Reading a minibinder interface, one replacement at a time

The starting design is a helical minibinder of 91 residues, set against a DUF4065 domain-containing protein from Burkholderiaceae. Every structure and outcome here comes from comparing computed models, not from measurement.

Target sequence: MSTNALSVARYILERRQAAGDALTPMQLIKLVYIAQGHMLARYGRPLFNEQVEAWQYGPVVPSVYHAVKHFKSSPVIGINAWVQHFTPEEYEVMNHVADTYGPYNGVVLSAATHQPDTPWAQTWYAFGRNAPISNDIIENFYSKILQQPTHTSL

Starting binder: MKKPSKKDLQEASDEAGEPNTKTFLYHASEYIKKVTGGYTASLKELKDFEKVFKKYIKSTKDLEEFLIGSQDDQDKFMKMVIKKVSKRLLQ

Here is the predicted structure of the unmutated complex.
């Protein structure tokens, strides 16, 4: 089932708002990308079917950018998108990403997602501005990152 | 699910966030190569670039506003910064 990246963005935004936090456009754009990566790595399928593109300062889903850019660096108030029913796996991924990465500001998220050795870098330096970042490249990267051992305080 | 600490957030910010020098110099060098057809800026030129850039982009809020700008507006701004560092880089 194809999902709408705007509906993903709306869900992530509302989860942060319910926790009493705000998200800027840059935060939201990058969280949507990270959620796609986690879904691909954990469940082998995309969270949404829109293409992620390599822009100068990191990966962007253009529809999300255009929907929120008018807020500039202020909190996104809302996103006009359908309230989509997601699967349990999709909710799990979006909840995890919103909770874990939502505290980072947009500058940090932008920088982290366009470092050397990221899907953005691979695409940007091979194909240039606005080139689609393939889901296969995203999945490979996030599969490696999520396989790294983490210290768990059980 | 491990939440980041304040230290983790600061370390991430230092590497990638509010003009982190290492990340900034890398991207400035790559940008200059792109717009000049391959010119490799010296470390001094990159540090001068950073100084000029920071005159206009002074906070996380300023930088987020820059980052959300159109690609055309971002390019115009960066070319203006490069020109203030060295007119010969852009002519």
């Amino acid at each position: 089932m194809s999902t709408n990246a705007l509906s993903v963005a709306r869900y992530i935004l509302e989860r942060r708002q319910a926790a009493g936090d705000a998200l800027t456009p840059m935060q939201l754009i990058k969280l949507v990308y990270i959620a796609q990566g986690h879904m691909l790595a954990r469940y082998g399928r995309p969270l949404f079917n829109e293409q992620v593109e390599a822009w100068q300062y990191g990966p962007v889903v253009p529809s999300v950018y255009h929907a929120v850019k008018h807020f500039k660096s202020s909190p996104v108030i809302g996103i006009n998108a359908w309230v989509q029913h997601f699967t349990p796996e999709e909710y799990e991924v979006m909840n995890h990403v919103a909770d874990t990465y939502g505290p980072y500001n947009g500058v940090v998220l932008s920088a982290a997602t366009h470092q050397p050795d990221t899907p953005w870098a691979q695409t940007w330096y091979a194909f240039g501005r606005n080139a689609p970042i393939s889901n296969d490249i995203i999945e490979n990267f996030y599969s490696k990152i999520l396989q790294q051992p983490t210290h768990t305080s059980l | 699910m491990k939440k980041p600490s304040k230290k983790d957030l600061q370390e991430a910010s230092d590497e990638a966030g509010e003009p982190n020098t290492k990340t900034f110099l890398y991207h400035a060098s790559e940008y200059i190569k792109k717009v000049t057809g391959g010119y490799t800026a010296s470390l001094k030129e990159l540090k001068d670039f950073e100084k000029v850039f920071k005159k206009y982009i002074k906070s996380t809020k300023d930088l987020e506003e820059f980052l959300i700008g159109s690609q055309d507006d971002q390019d115009k701004f960066m070319k203006m910064v490069i020109k203030k560092v060295s007119k010969r880089l852009l002519q």

The binder's helix 3 lies along the target from Y57 to V107, while helix 1 meets the target's Y104, H114 and P116, and helix 4 reaches its W55, Y57, R129 and N130. Each round compares one binder replacement with the template, the best design so far.

Should K79R be a priority when choosing binders to make? The binder's K79, in helix 4, has no consistent contact with the target. There is no particular reason to favor it, as predicted binding is about the same. Arginine also finds no partner, and it preserves the charge.

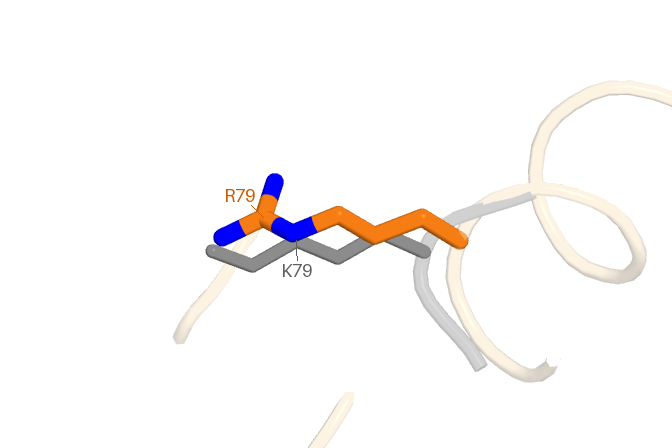
K79R, with the old side chain gray and the new one orange; target residues, blue in close-ups, are too distant to appear. In every panel, a dashed line is a polar contact in that particular model; the text goes by what most predictions agree on, which may be fewer bonds.

Does A16I hurt binding? The binder's A16, in helix 1, grazes the target's V107, V108 and A112. No, predicted binding is essentially unchanged. Isoleucine makes no lasting contact, so its extra bulk seems to go unused.

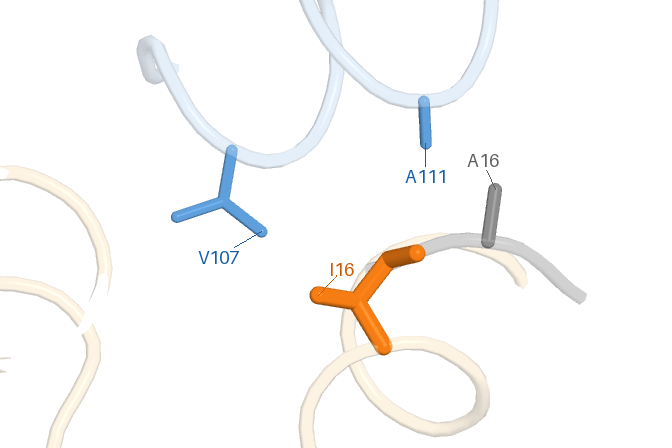
A16I beside the target's V107 and A111, with the old binder overlaid on the new pose.

Does K61Q make the binder less sticky? Its K61, in helix 3, hydrogen-bonds to the target's S73 through both backbone and side chain. No, it is predicted to be about equally sticky. Glutamine keeps the side-chain bond, which suggests that the positive charge is dispensable.

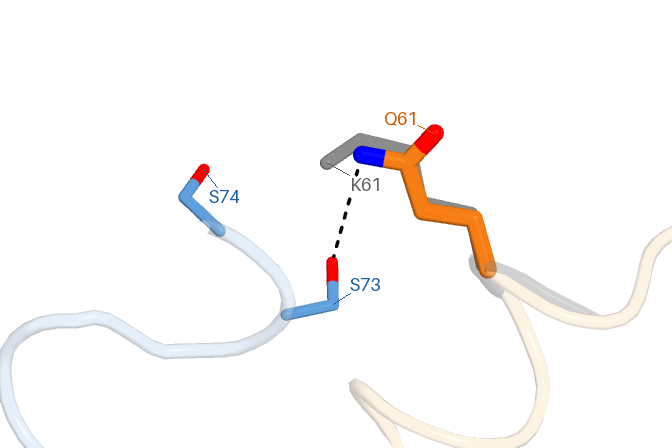
K61Q near the target's S73 and S74.

Does E64N deserve priority? The binder's E64, in helix 3, rests against the target's T24 and G106, hydrogen-bonding to T24 and the G106 backbone. No, predicted binding falls sharply, and the model cannot place the binder reliably. Asparagine is shorter and neutral, so it probably cannot reproduce those bonds.

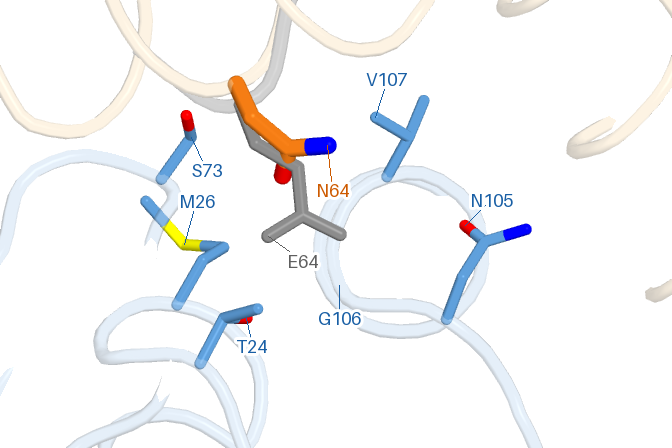
E64N among the target's T24, M26, S73, N105, G106 and V107.

Is L9M harmful? The binder's L9, in helix 1, leans on the target's Y104. No, modelled binding holds about level. Methionine meets the same ring, which apparently accepts either hydrophobic side chain.

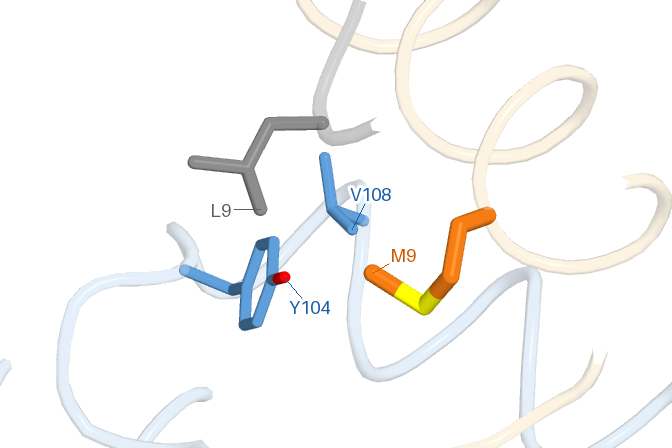
L9M by the target's Y104 and V108, with the old binder overlaid on the new pose.

With E64Q, does the binder lose stickiness? This again replaces the glutamate bonded to the target's T24 and G106. Yes, it is predicted to be less sticky. Glutamine only brushes the target's T24, S73, N105, G106 and V107, and the binder's T60 loses its contact with N105. Both amides fall short, the shorter one more so, suggesting that glutamate's reach and its charged, hydrogen-bond-accepting tip both matter.

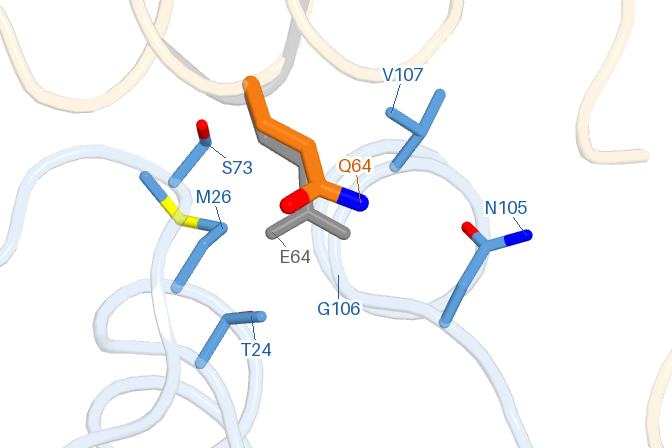
E64Q among the target's T24, M26, S73, N105, G106 and V107.

Should E65D move up the list? The binder's E65, in helix 3, lies against the target's K72. Nothing argues for it, since predicted binding stays about the same. Aspartate instead hydrogen-bonds to the side chain and backbone of the target's S73, perhaps an even trade.

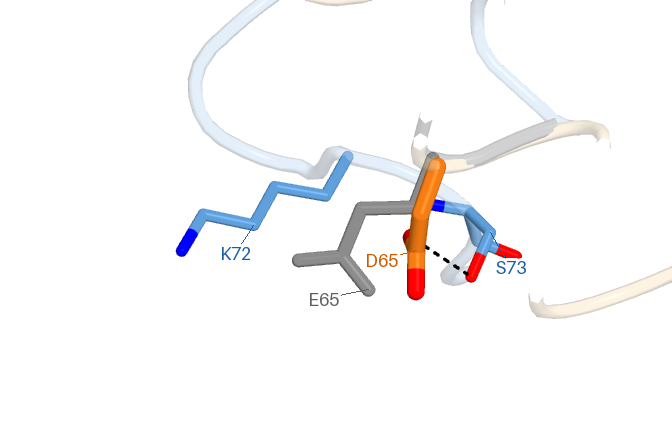
E65D beside the target's K72 and S73.

Does I68Q weaken binding? The binder's I68, in helix 3, nestles among the target's P25, M26, Y65, K69 and K72, and its backbone hydrogen-bonds to that tyrosine. Yes, predicted binding suffers badly, and no dependable arrangement of the complex emerges. A polar amide probably suits this largely hydrophobic pocket poorly.

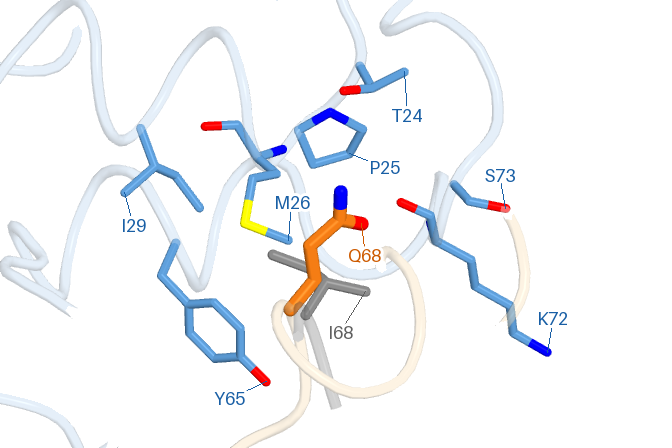
I68Q with the target's T24, P25, M26, I29, Y65, K72 and S73.

Is the I68F variant less sticky? It replaces the same isoleucine, in the pocket around the target's P25, M26 and Y65. Yes, it is predicted to be far less sticky, and the binder's placement again becomes uncertain. Phenylalanine is hydrophobic but larger and flat, so the pocket seems to select for shape as well as chemistry.

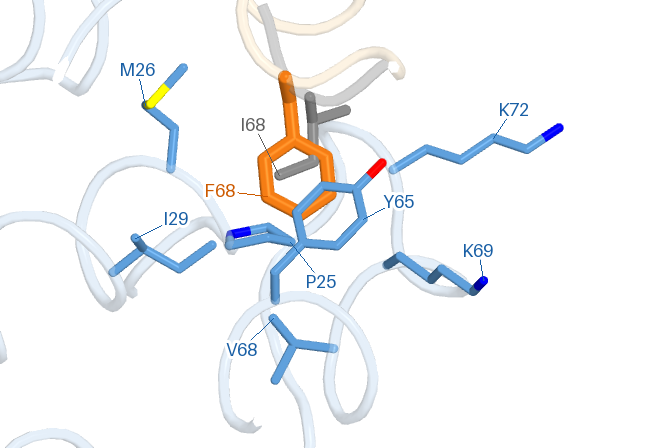
I68F with the target's P25, M26, I29, Y65, V68, K69 and K72.

Is Y26T worth prioritizing? The binder's Y26, in helix 1, sits against the target's P116. Not especially, as computed binding is about the same. Threonine just skims the target's Y125, but the binder shifts and its H27 meets the target's Y57, which may offset the missing ring.

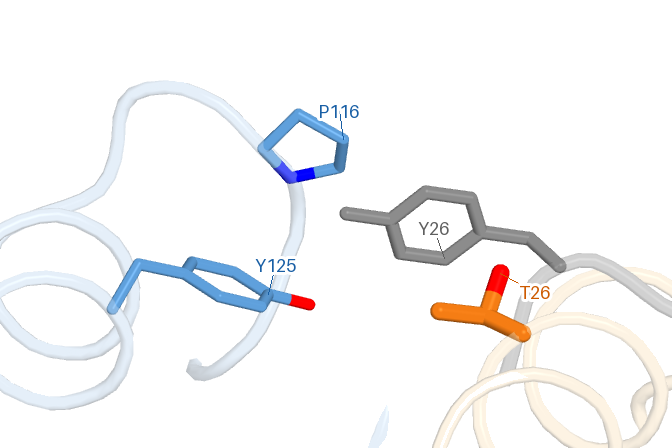
Y26T near the target's P116 and Y125.

Does E18D damage binding? The binder's E18, in helix 1, has no regular partner on the target. No, predicted binding is essentially unchanged, although the binder's position moves. Aspartate also stays out of contact and carries the same charge.

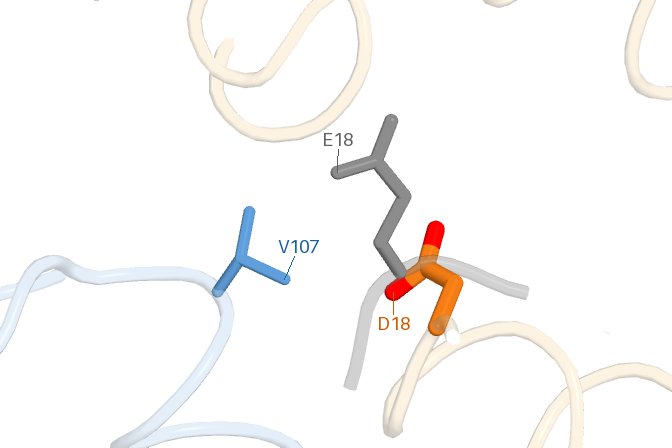
E18D near the target's V107, with the old binder overlaid on the new pose.

Does T60N leave the binder less sticky? Its T60, in helix 3, touches the target's N105. No, it is predicted to be stickier, and T60N enters the template. Asparagine lies against the target's V107 instead. Elsewhere, the binder's K2 backbone hydrogen-bonds to the target's Y101, and the binder's P4 and F24 meet the target's T100 and Y57, respectively. The gain may come from this broader fit more than from asparagine's own contact.

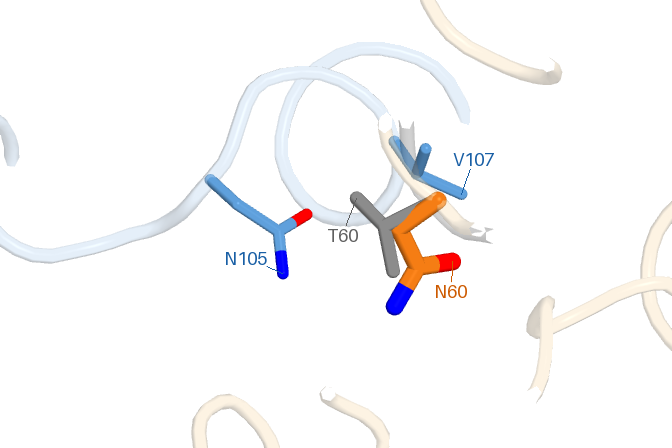
T60N beside the target's N105 and V107.

Should D75Q get priority? The binder's D75, in helix 4, forms a salt bridge with the target's R129. There is no clear reason, as predicted binding stays about level. Glutamine only grazes the arginine, but the binder's D72 takes over the salt bridge, probably compensating. The binder's Q71 also gains a bond to the target's Q56 backbone, while its P4, Y26 and G69 lose contacts.

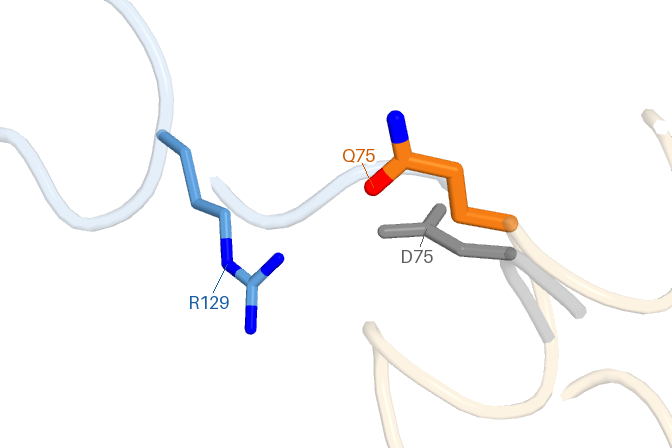
D75Q beside the target's R129.

Does F49L hurt binding? The binder's F49, in helix 2, makes no sustained contact with the target. No, it greatly improves predicted binding and joins T60N in the template. Leucine also stays clear of the target, but the binder settles differently. Its P19 now meets the target's A111, and its N20 hydrogen-bonds to the target's S110 and V107 backbone, while its K2, Y26 and H27 lose hydrogen bonds. The smaller side chain may let the helices repack, though the contacts alone do not explain so large a gain.

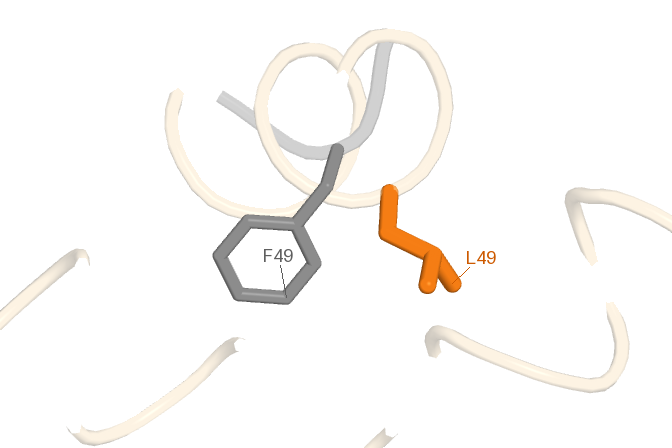
F49L, with no target residue near enough to draw.

Does N20S reduce stickiness? The binder's N20, in helix 1, makes those bonds to the target's V107 and S110 and touches A111. No, the variant is predicted to be about equally sticky. Serine merely brushes the target's Y57, A111 and H114. The binder's E64 and E65 gain contacts with the target's S73, while some other helix 3 contacts lapse. The asparagine's bonds therefore seem dispensable and are unlikely to account for the F49L gain alone.

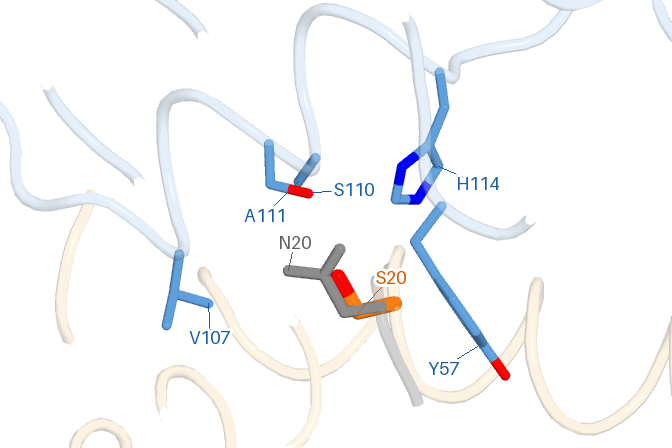
N20S among the target's Y57, V107, S110, A111 and H114.

Should P19Y be prioritized? The binder's P19, in helix 1, rests on the target's A111. Yes, predicted binding rises, and P19Y is added to the template. Tyrosine spreads across the target's A111, H114 and Q115 and hydrogen-bonds to the H114 backbone. The binder's L67 gains contact with the target's V107 and its Q74 bonds to the target's Q56, while its N20 and F24 lose contacts. The ring probably covers surface that proline cannot reach, and removing proline may also steady the helix.

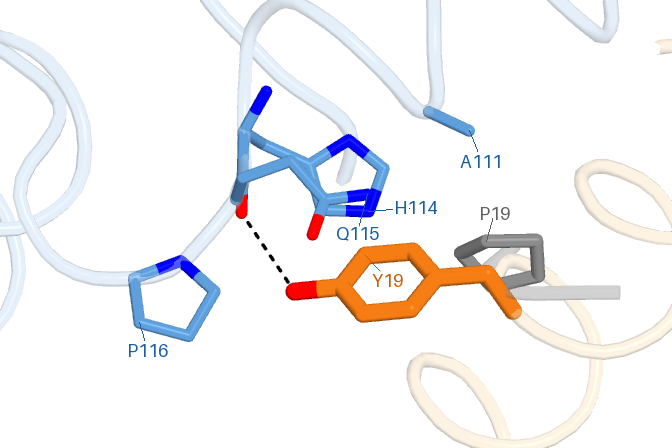
P19Y against the target's A111, H114, Q115 and P116.

The best design overall is P19Y/F49L/T60N. Its modelled interface is confident, and it is predicted to bind far better than the starting design.

Final binder: MKKPSKKDLQEASDEAGEYNTKTFLYHASEYIKKVTGGYTASLKELKDLEKVFKKYIKSNKDLEEFLIGSQDDQDKFMKMVIKKVSKRLLQ

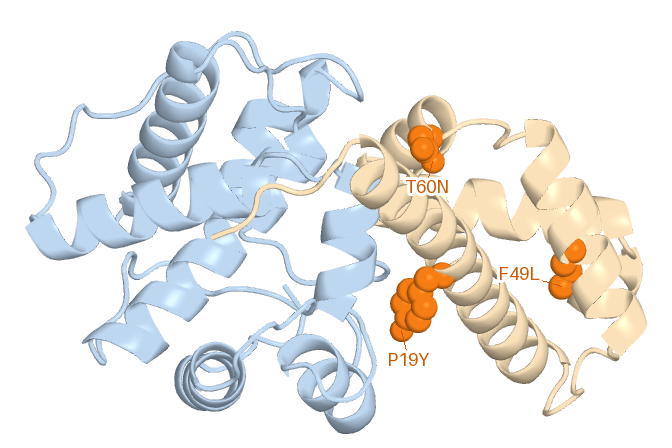
The whole final complex, with the target pale blue, the binder pale orange and the changed side chains as orange spheres.

For this target, the predictions favor two anchors on the binder's helix 3: glutamate at 64, hydrogen-bonding at the target's T24 and G106 site, and isoleucine at 68, filling the pocket around the target's P25, M26 and Y65. They argue against either amide at 64, and against glutamine or phenylalanine at 68. They also favor tyrosine at binder position 19, facing the target's A111, H114 and Q115, along with asparagine at 60 and leucine at 49, both of which may act through the overall fit.

Around these, the final model sets the binder's hydrophobic L63, F66 and L67 across the target's V107 and Y57, and its polar Q71 and Q74 by the target's Q56, though none of these is varied. A hydrophobic side chain near the target's Y104, hydrogen-bonding groups near its S73 and an acid near its R129 all appear suitable, with some freedom in which residue supplies them. The predictions give little reason to pursue like-for-like charged replacements away from the interface.